Mutations at a Nanobody Interface: Predict, Then Check

The target is a predicted nuclease of the RNAse H fold, HicB family, from Hyphomicrobiales.

Target sequence: MTVTYTIHLRPEPEGGFTVLVPALPEVVSYGETREEAVEHGREAIQAVLEYYDAEGIARPEDVVPLVERVTVAA

Starting nanobody, numbered sequentially along the chain: QVQLVESGGGVVQAGGSLRLSCAASGSGFSILIMAWYRQAPGNVRRLVAAISRKKGKTNYEDSVRGRFTISRDNAENTVSLQMNSLKPEDTAIYYCNVLYEDLDEGLFHTSWGQGTQVTVSS

The two are predicted to dock like this:
Amino acid sequence: MTVTYTIHLRPEPEGGFTVLVPALPEVVSYGETREEAVEHGREAIQAVLEYYDAEGIARPEDVVPLVERVTVAA
Amino acid sequence: QVQLVESGGGVVQAGGSLRLSCAASGSGFSILIMAWYRQAPGNVRRLVAAISRKKGKTNYEDSVRGRFTISRDNAENTVSLQMNSLKPEDTAIYYCNVLYEDLDEGLFHTSWGQGTQVTVSS
Repeated sequence: MTVTYTIHLRPEPEGGFTVLVPALPEVVSYGETREEAVEHGREAIQAVLEYYDAEGIARPEDVVPLVERVTVAA
Repeated sequence: QVQLVESGGGVVQAGGSLRLSCAASGSGFSILIMAWYRQAPGNVRRLVAAISRKKGKTNYEDSVRGRFTISRDNAENTVSLQMNSLKPEDTAIYYCNVLYEDLDEGLFHTSWGQGTQVTVSS
């Protein structure tokens, strides 16, 4: 009945968070607060899954990225 | 980018009908799905009906199937919801929603209308 997708919250210099969805790379959302960003991300995912179903596109499996820090010469 | 304007809400007695309409305006986008959601007090916003632009495929929540009809006019970027045989349980704020592609960036976005109140009295 429910499915879970990982989201990525990118803080913006002007405030708020851009929402990216690794499994659905074409999807983008935004929220002024962390809570709003998560809610908008949920809504966007729901809409895209409806689109996939309507078009006969298989829903992708969740993608959980690994996160690494690298240091480079400046 | 995409602006949505809903209309058609109001107060109606049980068994009555209402027709909601939502027009999408703006430029530089392609609409993929148009939908109606509703939110009753104390509840989360839930899908009522959706229609795809390309194939015209519809999806309805079970409680409205056979009573509500979603339709769209692709030339006008308008979606309508004909609501027949209304019940007090249909009382909610109804929101227009679109999933669209921004043609410049190729990314998918959602947009919501301001909501229109539907009240069904017994």

Every structure and every outcome below comes from computation; nothing here has been measured at the bench.

What does Ile33Leu do to the starting nanobody? Ile33 sits in CDR1, where it packs against Glu50 and Tyr51 of the target.

Prediction: the mutant is predicted to bind more tightly, so Leu33 is carried forward into the running best. Leu33 keeps both contacts. Nearby in CDR2, Ser52 now hydrogen-bonds to target Glu55 and packs on it, and the backbone of Lys55 also hydrogen-bonds to Glu55. Leucine is as greasy as isoleucine but differently branched, which may let the neighbouring loop settle closer.

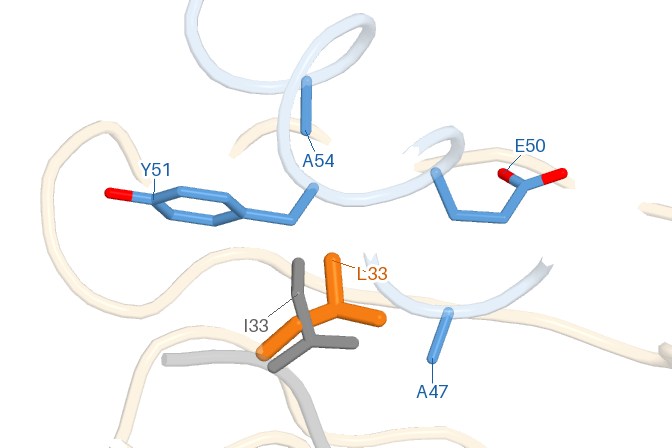
Close-up of Ile33Leu with target residues Ala47, Glu50, Tyr51 and Ala54; the old side chain is gray, the new one orange and the target's residues blue. In every panel, a dashed line is a polar contact in that particular model; the discussion ignores those that don't recur across predictions.

What if Ser52Arg, Asn97Phe and Leu99Phe are made together? In CDR2, Ser52 hydrogen-bonds to target Glu55. In CDR3, Asn97 only grazes target Ala47, while Leu99 packs on Ala47, Val48 and Tyr51.

Prediction: computed binding goes down by a large margin, and the running best stands. The model does not settle on a placement for this mutant, so its contacts cannot be read. All three new side chains are much bulkier, which may be too much for the space, but the blame cannot be divided among them.

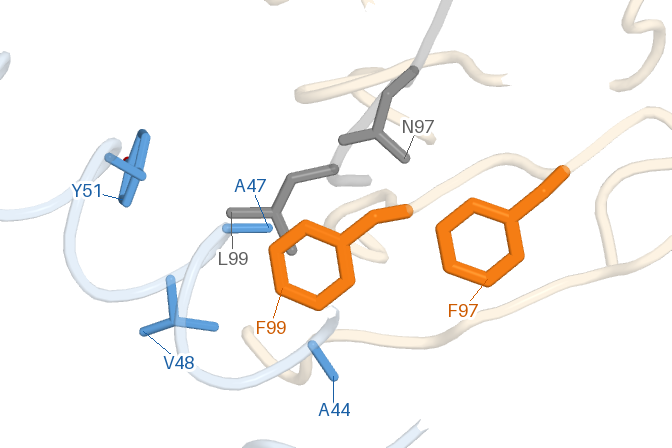
Close-up of Leu99Phe and Asn97Phe with target residues Ala44, Ala47, Val48 and Tyr51.

How does the pair Ser52Ile and Leu107Tyr fare? Ser52 makes its hydrogen bond to target Glu55, and Leu107, in CDR3, packs on target Glu26 and Val28.

Prediction: this is a far poorer predicted binder, and neither mutation is kept. Tyr107 holds the same two contacts as leucine. Ile52 packs on target Tyr51, Ala54 and Glu55, but its side chain cannot hydrogen-bond. Lys55 gains a salt bridge with Glu55 while losing its backbone hydrogen bond there. The lost polar contacts may matter, though the pair leaves the cause open.

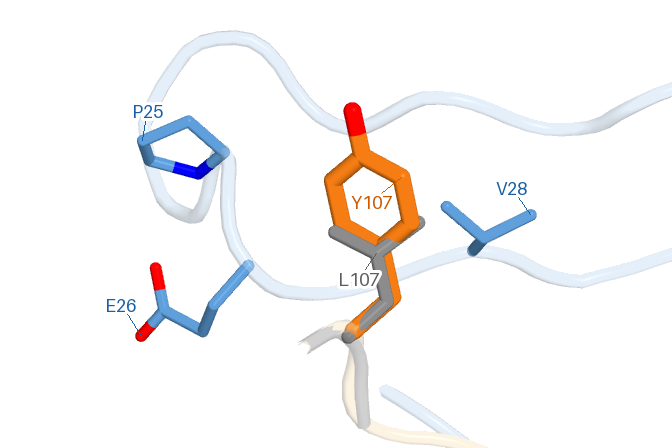
Close-up of Leu107Tyr with target residues Pro25, Glu26 and Val28.

What does Leu32Val do? Leu32, in CDR1, packs on target Tyr51.

Prediction: the single mutation is predicted to be strongly deleterious, and leucine stays. Val32 still packs on Tyr51, and the binder's Phe108 now reaches Tyr51 too, but Ser52 no longer packs on Glu55. Valine is smaller than leucine, so it probably covers less of the tyrosine.

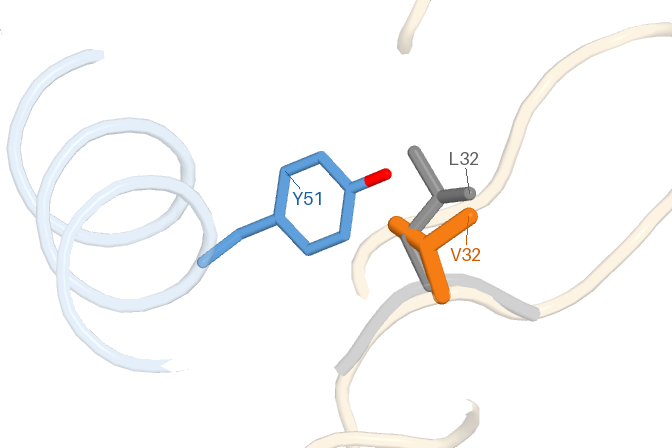
Close-up of Leu32Val with target residue Tyr51.

What follows from combining Leu32Ile, Ser52Ile and Lys55Gln? Leu32 packs on target Tyr51, and Ser52 hydrogen-bonds to target Glu55. Lys55, in CDR2, packs on Glu55, hydrogen-bonds to it through its own backbone, and uses its side chain to hydrogen-bond to the backbone of Glu55.

Prediction: the mutant is predicted to bind far more weakly, and the running best is unchanged. No dependable placement emerges, so the new contacts are unknown. One plausible factor is charge: glutamine lacks the positive charge that lysine offers to an acidic residue. The three effects cannot be separated.

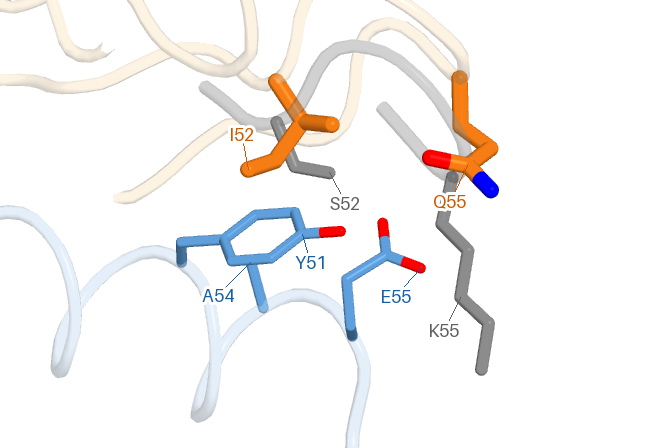
Close-up of Ser52Ile and Lys55Gln with target residues Tyr51, Ala54 and Glu55.

And Ser52Asn alone? Ser52 both hydrogen-bonds to target Glu55 and packs on it.

Prediction: asparagine makes a poorer predicted binder, and serine is retained. Asn52 keeps a hydrogen bond to Glu55 and packs on target Ala54 instead, while the backbone hydrogen bond from Lys55 to Glu55 disappears. Asparagine is polar but larger than serine, so the likely problem is bulk that disturbs the loop.

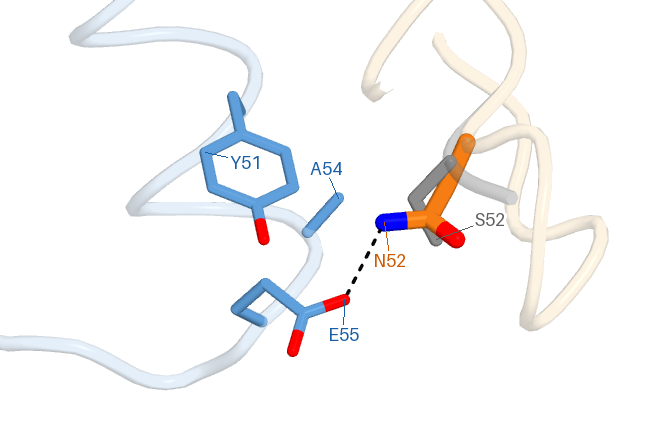
Close-up of Ser52Asn with target residues Tyr51, Ala54 and Glu55.

What happens with Ser52Arg plus Leu99Ile? Ser52 hydrogen-bonds to target Glu55, and Leu99 packs on target Ala47, Val48 and Tyr51.

Prediction: the pair is predicted to be highly deleterious, and both positions keep their residues. Again the modelled placement is unreliable. Arginine's opposite charge to Glu55 does not rescue the mutant, perhaps because the side chain is so much larger than serine. Leu99Ile may contribute as well.

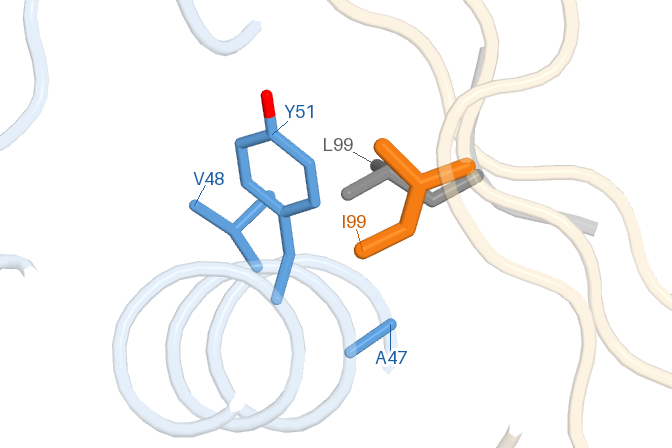
Close-up of Leu99Ile with target residues Ala47, Val48 and Tyr51.

What if Leu33Glu, Lys54Arg and Leu99Tyr arrive together? Leu33 packs on target Glu50 and Tyr51, Lys54 in CDR2 lightly brushes target Glu55, and Leu99 packs on target Ala47, Val48 and Tyr51.

Prediction: computed binding falls steeply, and none of the three is adopted. The model gives no trustworthy placement. Glu33 would bring a negative charge to the spot where leucine sat beside Glu50, so repulsion is a reasonable suspicion, but not an isolated one.

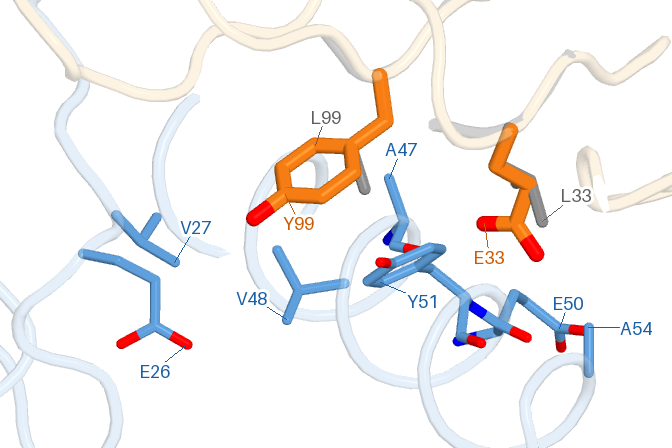
Close-up of Leu99Tyr and Leu33Glu, with the mutant laid onto the earlier design's pose, and target residues Glu26, Val27, Ala47, Val48, Glu50, Tyr51 and Ala54.

What does Thr110Lys do? Thr110, in CDR3, packs on target Ala44.

Prediction: this single mutation yields a much weaker predicted binder, and threonine stays. Where the mutant sits on the target is unclear. A long, charged side chain is probably a poor replacement for a compact one facing a small, nonpolar alanine.

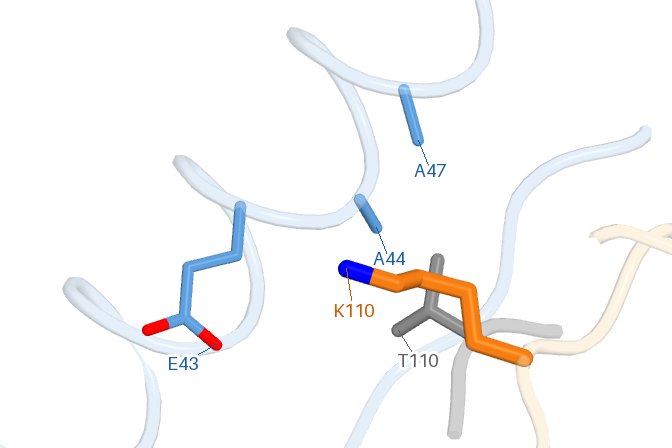
Close-up of Thr110Lys with target residues Glu43, Ala44 and Ala47.

How does Leu32Pro compare? Leu32 packs on target Tyr51.

Prediction: the mutant is predicted to bind more weakly, and leucine remains. Pro32 keeps the Tyr51 contact, and Phe108 even gains packing on target Val48 and Tyr51. The contacts alone therefore do not explain the loss; like valine, proline is smaller than leucine, which may count against it.

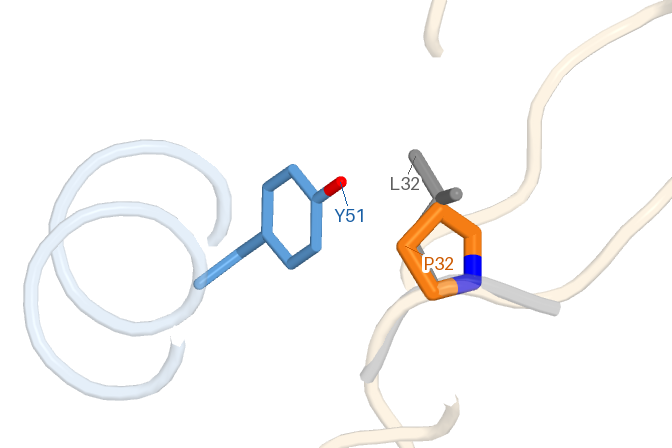
Close-up of Leu32Pro with target residue Tyr51.

What about Glu105Met? Glu105, in CDR3, makes only marginal contact with target Val28.

Prediction: the mutation is predicted to be roughly neutral, and it is not carried forward. Met105 has no lasting contact with the target, while Phe108 picks up packing on target Val27 and Tyr51. A residue that contributed so little can probably be exchanged at little cost.

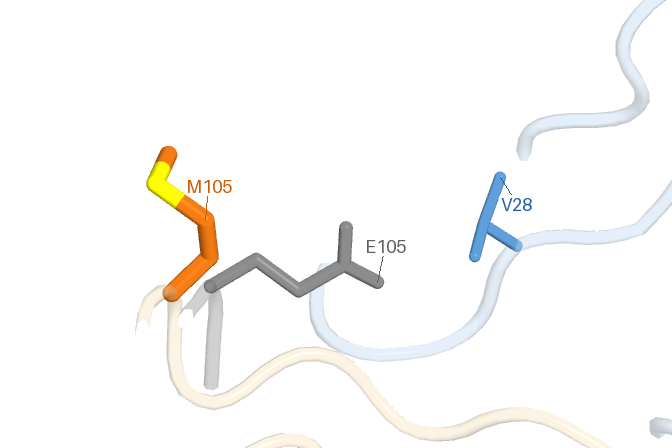
Close-up of Glu105Met with target residue Val28.

What do His109Gln and Thr110Val do as a pair? Both positions are in CDR3: His109 packs on target Val28, and Thr110 on target Ala44.

Prediction: the pair makes a better predicted binder, and both mutations join the running best. Gln109 and Val110 keep their predecessors' contacts, and Phe108 adds packing on target Val27. Valine is close to threonine in size but fully nonpolar, which should suit Ala44. Which mutation matters more is untested.

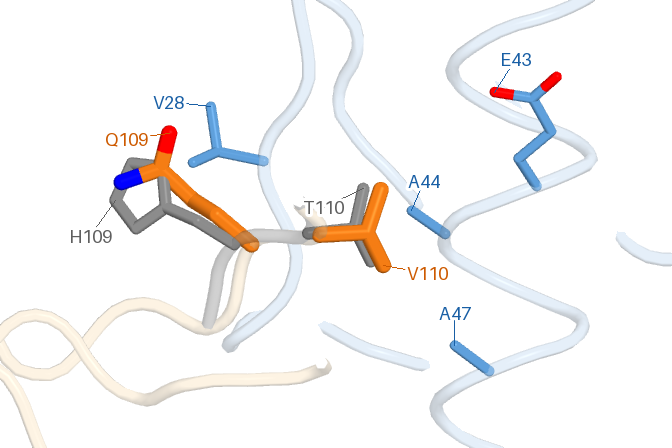
Close-up of Thr110Val and His109Gln with target residues Val28, Glu43, Ala44 and Ala47.

What is the effect of Ser30Glu, Lys54Glu and Leu107Tyr together? Ser30, in CDR1, has no steady target contact, Lys54 lightly brushes target Glu55, and Leu107 packs on target Glu26 and Val28.

Prediction: computed binding hardly moves, and the running best is kept. All three positions touch the target just as before. Tyr107 again matches leucine's contacts, so tyrosine seems tolerable here, at least in this combination.

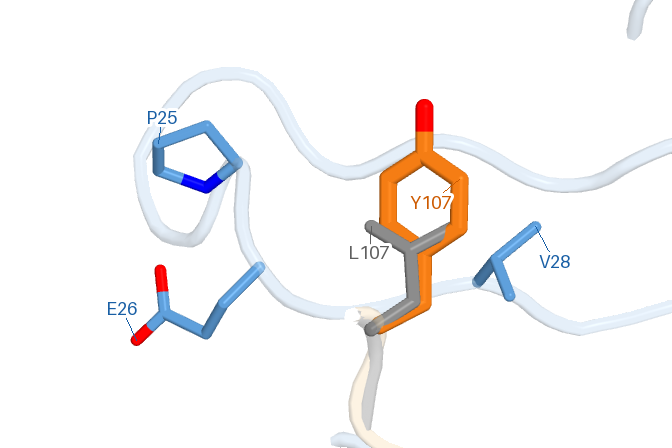
Close-up of Leu107Tyr with target residues Pro25, Glu26 and Val28.

What does the pair Leu32Met and Lys57Leu do? Leu32 packs on target Tyr51, and Lys57, in CDR2, packs on target Ala54.

Prediction: the mutant is a far poorer predicted binder, and both changes are dropped. Met32 and Leu57 keep the original contacts, while Phe108 trades Val27 for Tyr51. That does not account for so large a drop. Losing lysine's positive charge near an acidic surface may hurt, but this is a guess.

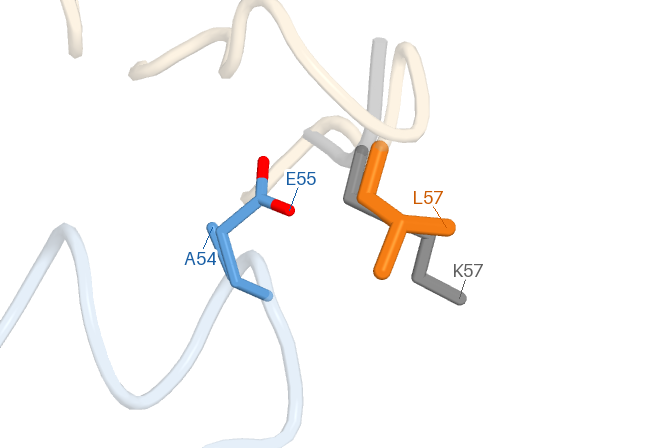
Close-up of Lys57Leu with target residues Ala54 and Glu55.

What if Ile31Val, Lys54Glu and Glu105Thr are combined? Ile31, in CDR1, and Glu105 have no steady target contact, and Lys54 only brushes target Glu55.

Prediction: computed binding goes up, and all three mutations are carried forward. Glu54 hydrogen-bonds to target Tyr51, and its backbone hydrogen-bonds to Glu55. These new bonds may outweigh the like charges of Glu54 and Glu55. Val31 and Thr105 still lack steady contacts, and Phe108 loses Val27. The credit belongs to the trio.

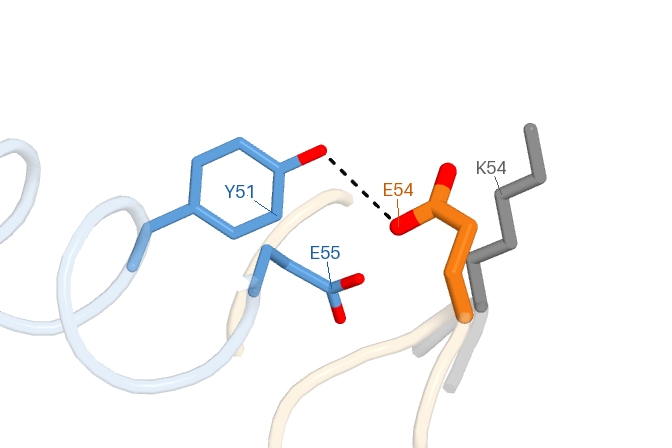
Close-up of Lys54Glu with target residues Tyr51 and Glu55.

How do Leu99Tyr and Phe108Leu behave together? Leu99 packs on target Ala47, Val48 and Tyr51. Phe108, in CDR3, packs on target Glu26, and its backbone hydrogen-bonds to the backbones of Glu26 and Val28.

Prediction: the pair is predicted to be severely deleterious, and the running best holds. The modelled placement is too uncertain to interpret. Replacing phenylalanine removes an aromatic ring, and tyrosine adds bulk and polarity at 99; either could be at fault.

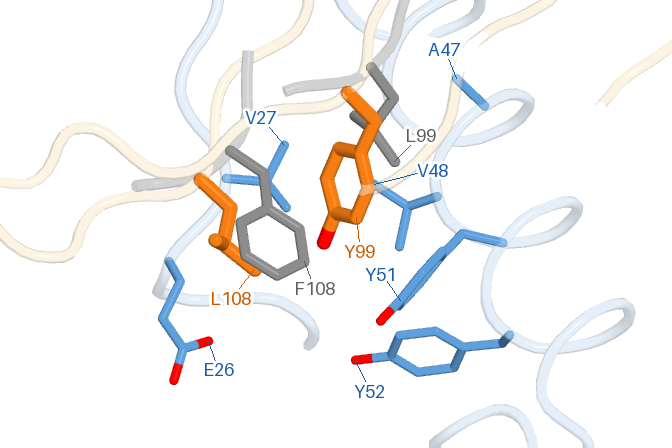
Close-up of Phe108Leu and Leu99Tyr with target residues Glu26, Val27, Ala47, Val48, Tyr51 and Tyr52.

The overall best is therefore the mutant carrying Ile31Val, Ile33Leu, Lys54Glu, Glu105Thr, His109Gln and Thr110Val. It is predicted to bind far more tightly than the start, with moderate confidence in its modelled interface.

Best design: QVQLVESGGGVVQAGGSLRLSCAASGSGFSVLLMAWYRQAPGNVRRLVAAISREKGKTNYEDSVRGRFTISRDNAENTVSLQMNSLKPEDTAIYYCNVLYEDLDTGLFQVSWGQGTQVTVSS

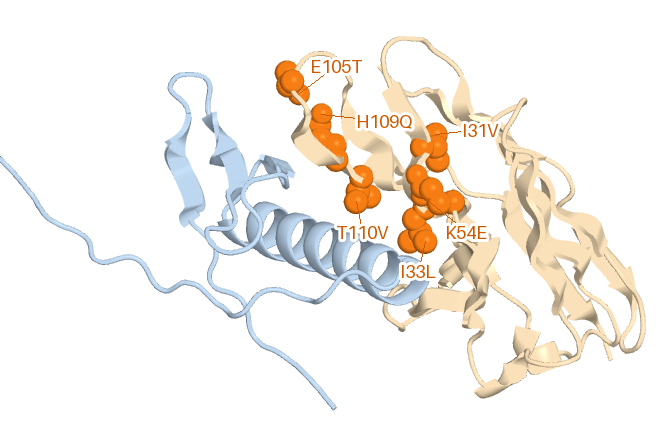
The whole final complex, with the target pale blue, the binder pale orange and the side chains that differ from the start shown as orange spheres.

What does this target want from a binder? The predictions favor leucine at 32 and 33, set against target Tyr51, with 33 also touching Glu50. Valine and proline at 32 each did worse alone. Leucine at 99, over Ala47, Val48 and Tyr51, also looks worth keeping, though its replacements were always tested in company. Around acidic Glu55, they favor a small, polar serine at 52: asparagine lost ground alone, and larger residues failed in combinations. Lysines at 55 and 57 are sensible to keep, with the same doubt about combined changes. Position 54 accepts glutamate despite the nearby negative charge. At 110, a compact side chain suits Ala44 and a long, charged one should be avoided. Glutamine at 109 is favored only as part of a pair. Position 107 may take leucine or tyrosine, and Phe108 is best left alone, as its backbone pairs with Glu26 and Val28. Asn59 and Trp112, which hydrogen-bond to target Glu50 and Glu43, were never varied, so keeping them is simply the cautious choice. Position 105, with little contact, is freer to change.